Biochemist: A tryptophan on a β-strand, with an aspartate nearby, marks this site on a thioesterase from Rhodospirillales. We start with a 74-residue minibinder.

Target: MSQPMNEQSPTIDTTRAETFRHWTPVTLRFSDQDSMGHINNVSYGAFVEAGRNAFVTQYLKPDTHPGIDFVLARVTIDFRAEMHYPGTIDVGTCIKRIGNSSITIGTGIFKDGVLHATAESTNVFIDLGTRKSCPVPADIRSELERLLIEAAGV

Starting binder: MSRVLAELRAFAATGETSYTAFLAFLEERYGVDLSGREAWILYAYIPGVYSEERLREFRPDYERALRELREAAQ

Folding the sequences together gives this model.
Amino acid sequence: MSQPMNEQSPTIDTTRAETFRHWTPVTLRFSDQDSMGHINNVSYGAFVEAGRNAFVTQYLKPDTHPGIDFVLARVTIDFRAEMHYPGTIDVGTCIKRIGNSSITIGTGIFKDGVLHATAESTNVFIDLGTRKSCPVPADIRSELERLLIEAAGV
Amino acid sequence: MSRVLAELRAFAATGETSYTAFLAFLEERYGVDLSGREAWILYAYIPGVYSEERLREFRPDYERALRELREAAQ
């Protein structure tokens, strides 16, 4: 059962570490672990946020667009393998899709080369004057399109 | 053994297993902007990251990435 989309749509596979160019280290804390010896599912949200914030700061540069806000609308996390304290995790972040007024940021959470979770974060650009969604600013769109091509070329 | 291979083995011998530590090592030592694919493949050849079967799949990419490091070290 195939979906005949356009032939040039990029495919972004966040389960492969080779997809990611932007990486954020996060040191696990004992308190991230639940009483069953697994990293608490709630903690994964913080790991995703750490990668997203670093990515947004580097590429979206909110100071250049003071009349526009960038709002997290949705996050989805797929838990793929149990993870344990201690150690440092490697949070990969990439662009997956660029819509008219929104972008989807992809995340892969790895520990010692093993994938533990993937996530998608949908973020919307908001005009502060109208409080309504607005198009992705052209300079940001151009940067994100370059990054999307790099992630798809894996 | 080339200088690059000796340095990659020295990194592996430190017990540093995180990919972000490996990226910092590459930046500090070589200063090159490898693609995310190339950097990860170099990392995957450190023992314990990929199985032997998976390593065989990426052999040509690994050799290409290693050549780029050798050129940068000159």

How do they meet?

Structural biologist: Every structure and outcome here is computed, and none comes from a binding measurement. The binder's Tyr19, Thr20, Leu23 and Trp40 gather around that tryptophan, the target's Trp23. Beside it lie the target's Asp90 and Glu18, both accepting hydrogen bonds from the binder.

Biochemist: What does the first step, Tyr43His/Tyr50His, do to the binder?

Structural biologist: It is expected to reduce affinity. Tyr43, in helix 3, grazes the target's Asp112 and Gly113, while Tyr50, in a loop, hydrogen-bonds to the target's Glu18. Histidine has a shorter reach, but the variant has no reliable pose, and neither mutation can be blamed alone. The starting sequence remains the working design.

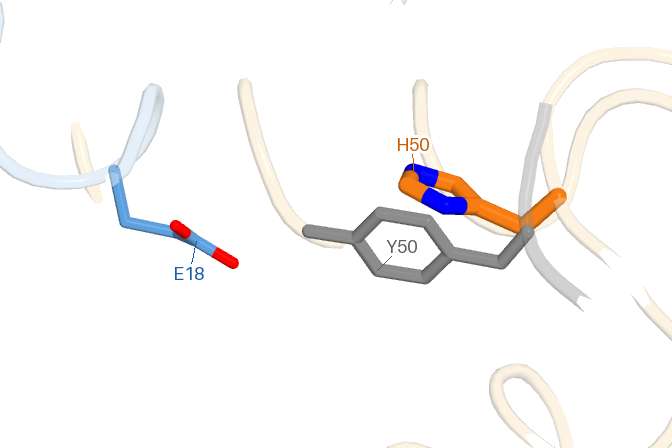
Tyr50His near the target's Glu18, overlaid on the earlier pose, with the old side chain gray, the new one orange and target residues blue. Throughout, dashed lines are the polar contacts of just the one model drawn; a bond that most other predictions lack is treated as absent in the text.

Biochemist: And Ser18Thr?

Structural biologist: Affinity is expected to drop, so serine stays. It sits in the loop before helix 2, against the target's Thr88. Threonine keeps the hydroxyl and adds a methyl, yet leaves the binder's placement uncertain. Perhaps this spot has little room for a branched side chain.

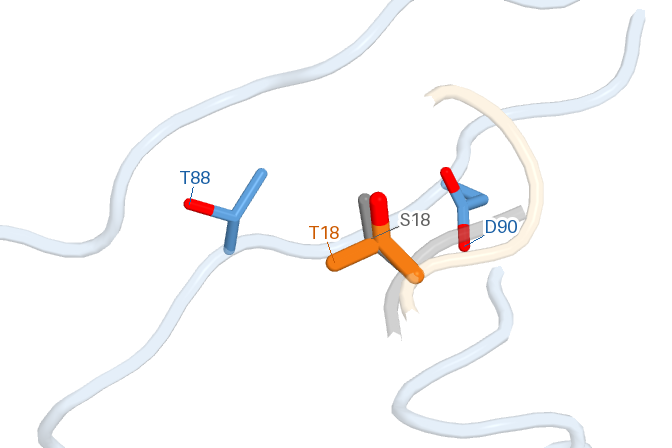
Ser18Thr with the target's Thr88 and Asp90.

Biochemist: How does Trp40Tyr fare?

Structural biologist: This mutation is expected to reduce affinity and is dropped. From helix 3, Trp40 lies across the target's Ala17, Glu18, Trp23 and Gly113. No dependable pose emerges with tyrosine, whose single ring probably covers less of that patch.

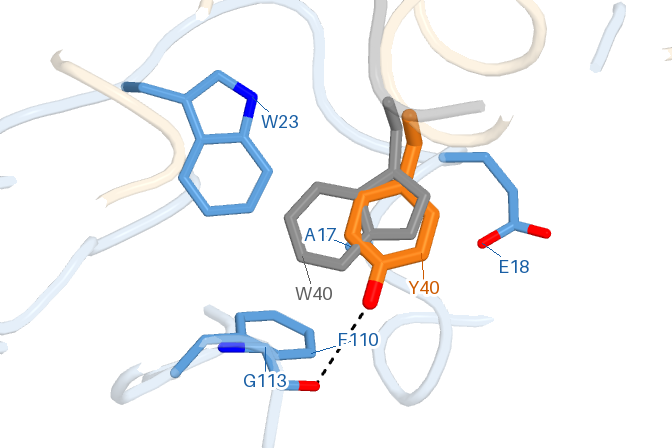
Trp40Tyr among the target's Ala17, Glu18, Trp23, Phe110 and Gly113.

Biochemist: What about Tyr50Lys/Glu57Asp?

Structural biologist: Weaker binding is expected, and the working design stands. Lysine replaces the tyrosine that bonds to the target's Glu18, and aspartate shortens a helix 4 residue with no steady target contact. Lysine might seem a natural partner for glutamate, but the complex is too uncertain to show such a pairing, and the two mutations cannot be separated.

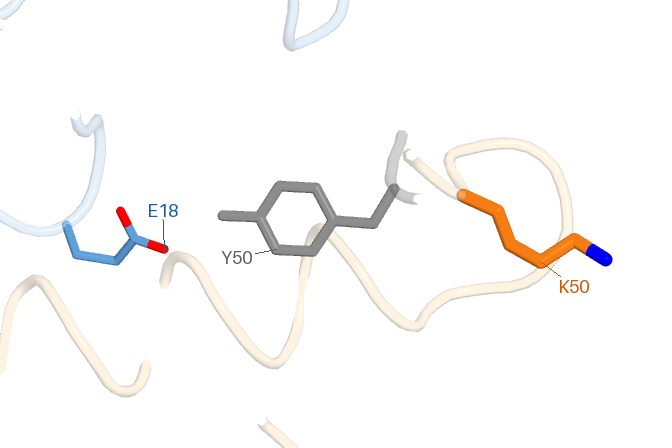
Tyr50Lys near the target's Glu18, overlaid on the earlier pose.

Biochemist: What happens with Tyr19Arg?

Structural biologist: It is expected to lower affinity, so we keep tyrosine. In helix 2, Tyr19 rests on the target's Trp23 and Asp90, and its backbone hydrogen-bonds to Asp90. Arginine could in principle pair with that aspartate, but the variant finds no convincing pose. I infer that the aromatic packing is worth more here than a positive charge.

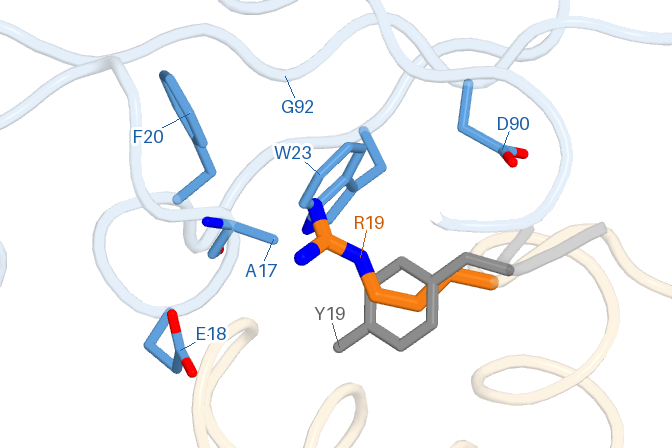
Tyr19Arg overlaid on the earlier pose, with the target's Ala17, Glu18, Phe20, Trp23, Asp90 and Gly92.

Biochemist: And Val49Gln?

Structural biologist: A loss of affinity is expected, and valine stays. This loop residue only brushes the target's Gly113, and with glutamine the binder cannot be placed reliably. So faint a contact explains little, although a compact nonpolar side chain may help shape the loop.

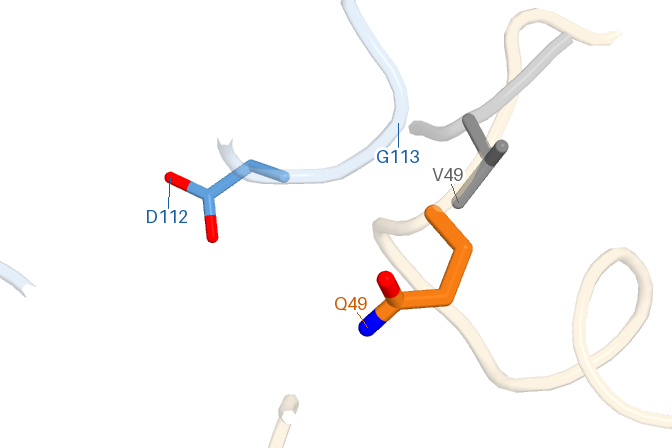
Val49Gln beside the target's Asp112 and Gly113.

Biochemist: What does Trp40His do?

Structural biologist: Histidine is expected to reduce affinity and is set aside. It keeps a ring nitrogen like tryptophan's, but offers much less surface to the target's Ala17, Glu18, Trp23 and Gly113, and the pose becomes doubtful. Together with the tyrosine result, this suggests that the patch needs the full breadth of an indole.

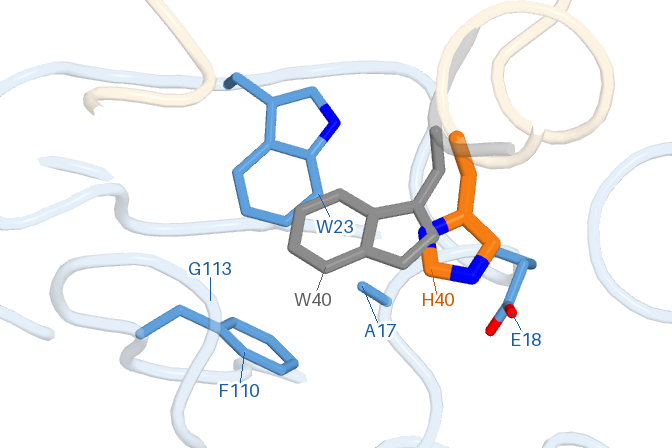
Trp40His overlaid on the earlier pose, with the target's Ala17, Glu18, Trp23, Phe110 and Gly113.

Biochemist: How about Ser35Thr/Ile41Ala?

Structural biologist: The pair is expected to enhance affinity and enters the working design. Loop position 35 skims the target's Arg21 both before and after, and position 41, in helix 3, makes no steady target contact either way. The gains appear elsewhere. The backbone of the binder's Leu34 hydrogen-bonds to Arg21, and its Arg37 and Glu57 form salt bridges with the target's Glu18 and Arg16, respectively. The binder may settle differently around helix 3, though neither mutation can take the credit alone.

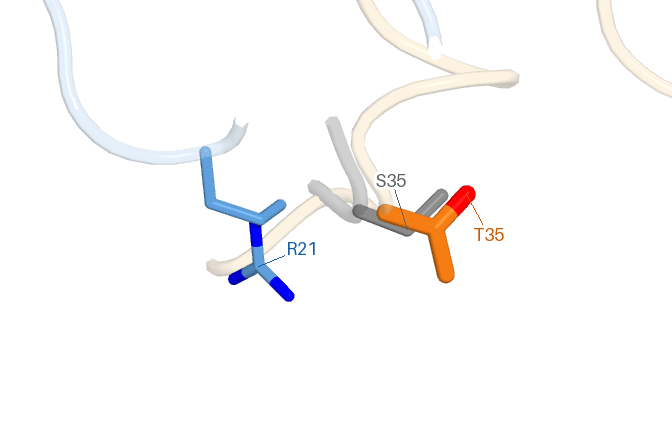
Ser35Thr beside the target's Arg21.

Biochemist: What follows from Arg37Lys?

Structural biologist: Affinity is expected to stay about the same, and arginine is retained. From helix 3, Arg37 packs against the target's Glu18 and forms a salt bridge with it, but also lies near the target's positive Arg16. Lysine makes only glancing contact with the target's Glu18 and Val154. Losing an attraction and a repulsion together may roughly cancel out.

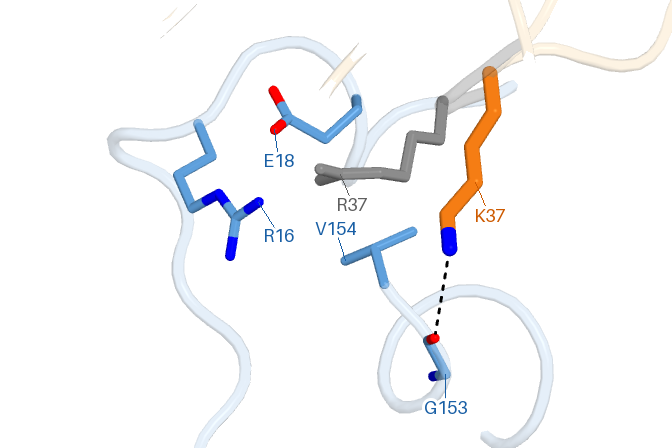
Arg37Lys with the target's Arg16, Glu18, Gly153 and Val154.

Biochemist: And Thr20Ser/Phe58Leu?

Structural biologist: Together they are expected to reduce affinity sharply, and both are discarded. Thr20, in helix 2, nestles against the target's Trp23, Pro25 and Asp90, bonding to Asp90 through both backbone and side chain. Phe58, in helix 4, leans on the target's Glu18. The variant has no trustworthy pose. Each mutation trims packing surface, a methyl in one case and an aromatic ring in the other, so either or both could be responsible.

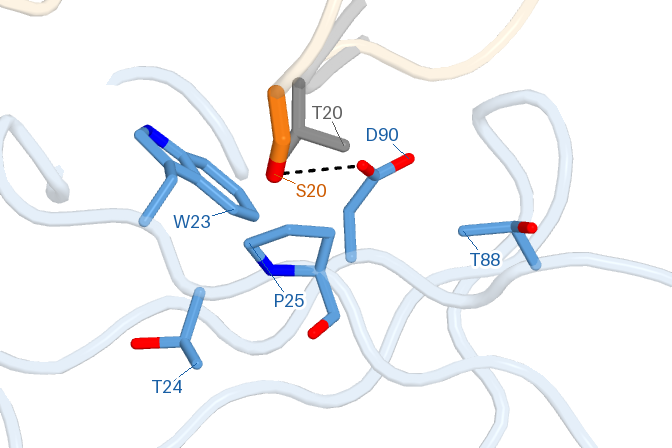
Thr20Ser with the target's Trp23, Thr24, Pro25, Thr88 and Asp90.

Biochemist: What about Ser18Glu/Arg37Tyr?

Structural biologist: A large fall in affinity is expected, so neither is kept. The binder's small serine against the target's Thr88 becomes a longer, acidic residue near the target's Asp90. Meanwhile, tyrosine removes the charge that pairs Arg37 with the target's Glu18. Crowding, repulsion or the lost charge could all contribute, but without a credible pose or separate mutations, the cause stays open.

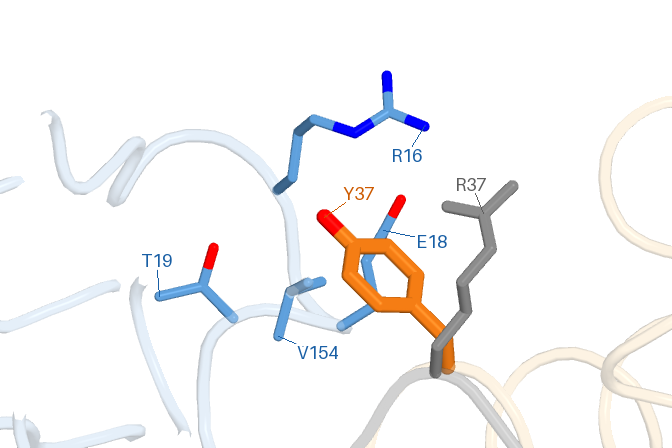
Arg37Tyr overlaid on the earlier pose, with the target's Arg16, Glu18, Thr19 and Val154.

Biochemist: How does Tyr43Asn do?

Structural biologist: It is expected to reduce affinity greatly, and tyrosine stays. Tyr43 only just reaches the target's Asp112 and Gly113, yet with asparagine the binder has no well-defined placement. Those light contacts hardly account for so large an effect. The ring may also support the binder's own structure.

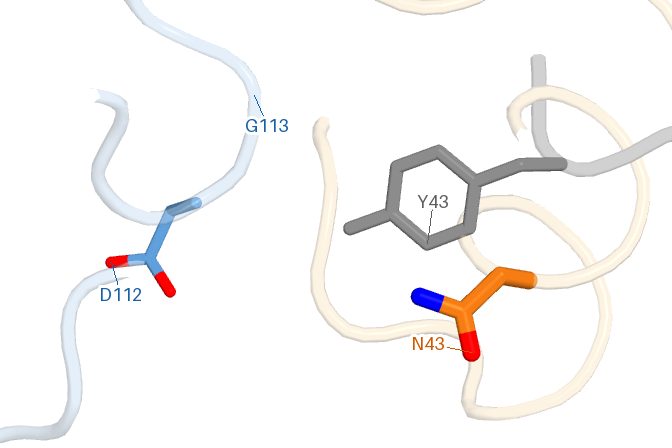
Tyr43Asn beside the target's Asp112 and Gly113.

Biochemist: And Thr20Glu?

Structural biologist: Much weaker binding is expected, so threonine remains. Glutamate cannot donate the hydrogen bond that threonine's hydroxyl gives to the target's Asp90, and it brings a negative charge toward that carboxylate. No reliable pose results. The niche by the target's Trp23 and Pro25 seems to suit a compact, neutral donor.

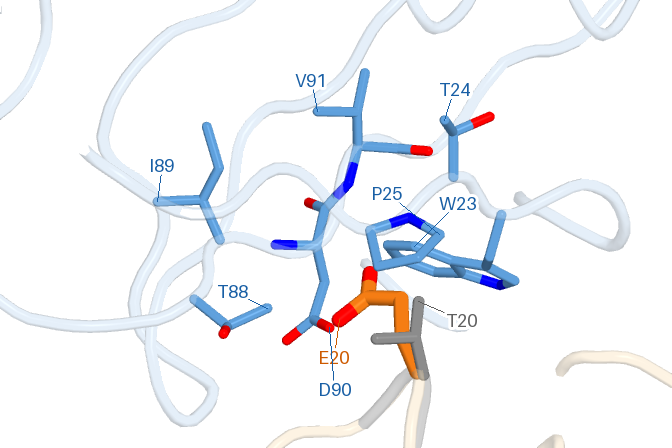
Thr20Glu overlaid on the earlier pose, with the target's Trp23, Thr24, Pro25, Thr88, Ile89, Asp90 and Val91.

Biochemist: What does Tyr50Glu bring?

Structural biologist: It is expected to enhance affinity substantially, and it joins the working design. By this stage Tyr50 has no steady target contact, so its original hydrogen bond is no longer at stake. The new glutamate lies within range of the target's like-charged Glu18, which cannot explain a gain. Elsewhere, the binder's Arg54 now packs against the target's Arg16, and its Arg37 is no longer close to that positive charge. The benefit may therefore be indirect, through the arrangement of these arginines.

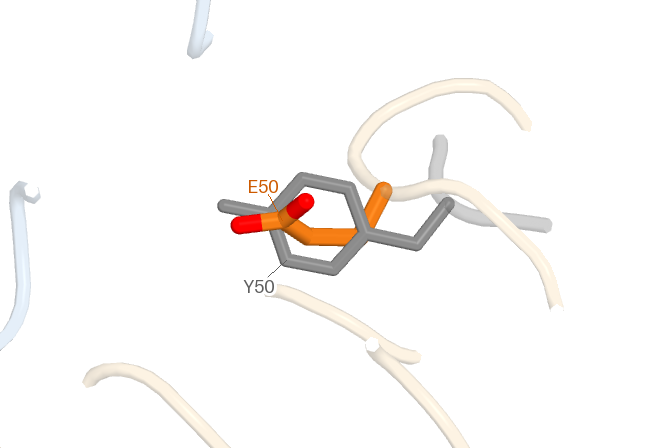
Tyr50Glu, with no target residue close enough to be drawn.

Biochemist: And Pro47Tyr?

Structural biologist: A large gain in affinity is expected, and this mutation is carried forward. Neither residue at this helix 3 position contacts the target steadily. However, the binder's Tyr43 now packs against the target's Gly113 and hydrogen-bonds to its backbone, and the binder's Ser18 gains a hydrogen bond to the target's Asp90. The binder's Glu57 also sheds an unfavorable approach to the target's Glu18. Proline restricts the backbone and lacks an amide hydrogen, so replacing it may let the helix seat better.

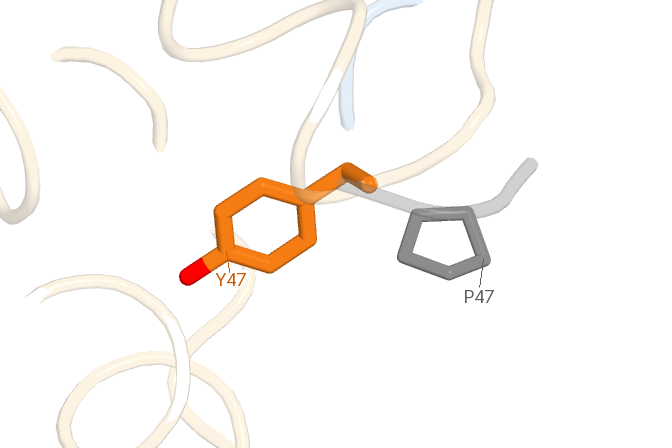
Pro47Tyr, with no target residue near enough to be shown.

Biochemist: What happens with Tyr43Glu?

Structural biologist: This mutation is expected to reduce affinity severely and is not adopted. Glutamate loses both the packing and the hydrogen bond at the target's Gly113, and makes no steady contact of its own. The binder's Thr17, Ser18 and Arg37 also lose packing against the target's Asp112, Thr88 and Val154, respectively. New contacts, from Thr35 to the target's Glu150 and between the backbones of Arg37 and the target's Glu18, evidently do not compensate. Histidine, asparagine and glutamate are all shorter than tyrosine, which suggests that its reach and large ring matter.

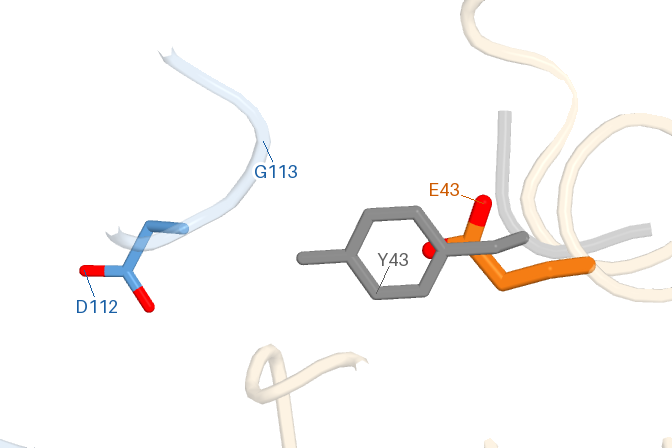
Tyr43Glu with the target's Asp112 and Gly113.

Biochemist: Which design comes out best overall?

Structural biologist: The one carrying Ser35Thr/Ile41Ala/Pro47Tyr/Tyr50Glu. Its interface is modelled with confidence, and it is predicted to bind far more strongly than the starting design.

Final binder: MSRVLAELRAFAATGETSYTAFLAFLEERYGVDLTGREAWALYAYIYGVESEERLREFRPDYERALRELREAAQ

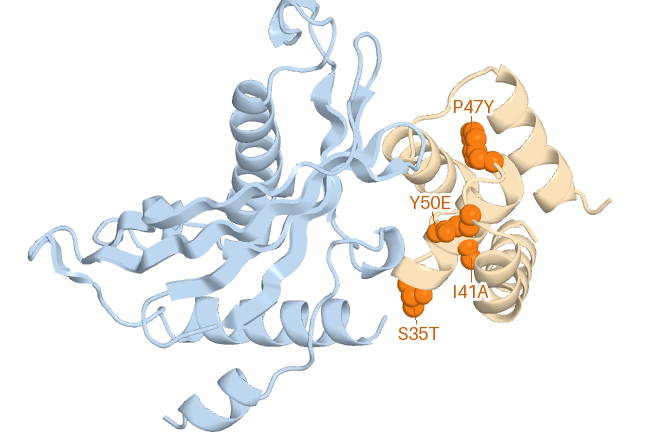
The whole final complex, with the target pale blue, the binder pale orange and side chains that differ from the start as orange spheres.

Biochemist: So what does this target want from a binder?

Structural biologist: The predictions favor a close fit around the target's Trp23 and Asp90. On the binder, that means a small hydroxyl residue at 18, an aromatic ring at 19 and threonine at 20, with Leu23 alongside. They also favor a broad tryptophan at 40, over the target's Ala17, Glu18 and Gly113, and tyrosine at 43, reaching Gly113's backbone.

Around the target's Glu18, the favored design places Arg54 and Phe58, plus a positive residue at 37, where arginine and lysine do about equally well. At the edges, its Thr17 bonds to the target's Asp112, while its Asp33 and Leu34 engage the target's Arg21. Glutamate at 50, tyrosine at 47 and the Thr35/Ala41 pair appear to help indirectly.

The predictions argue against smaller side chains at 40 or 43, branching at 18, glutamate at 20 and glutamine at 49. They also discourage trading the ring at 19 for arginine, even with a target aspartate close by.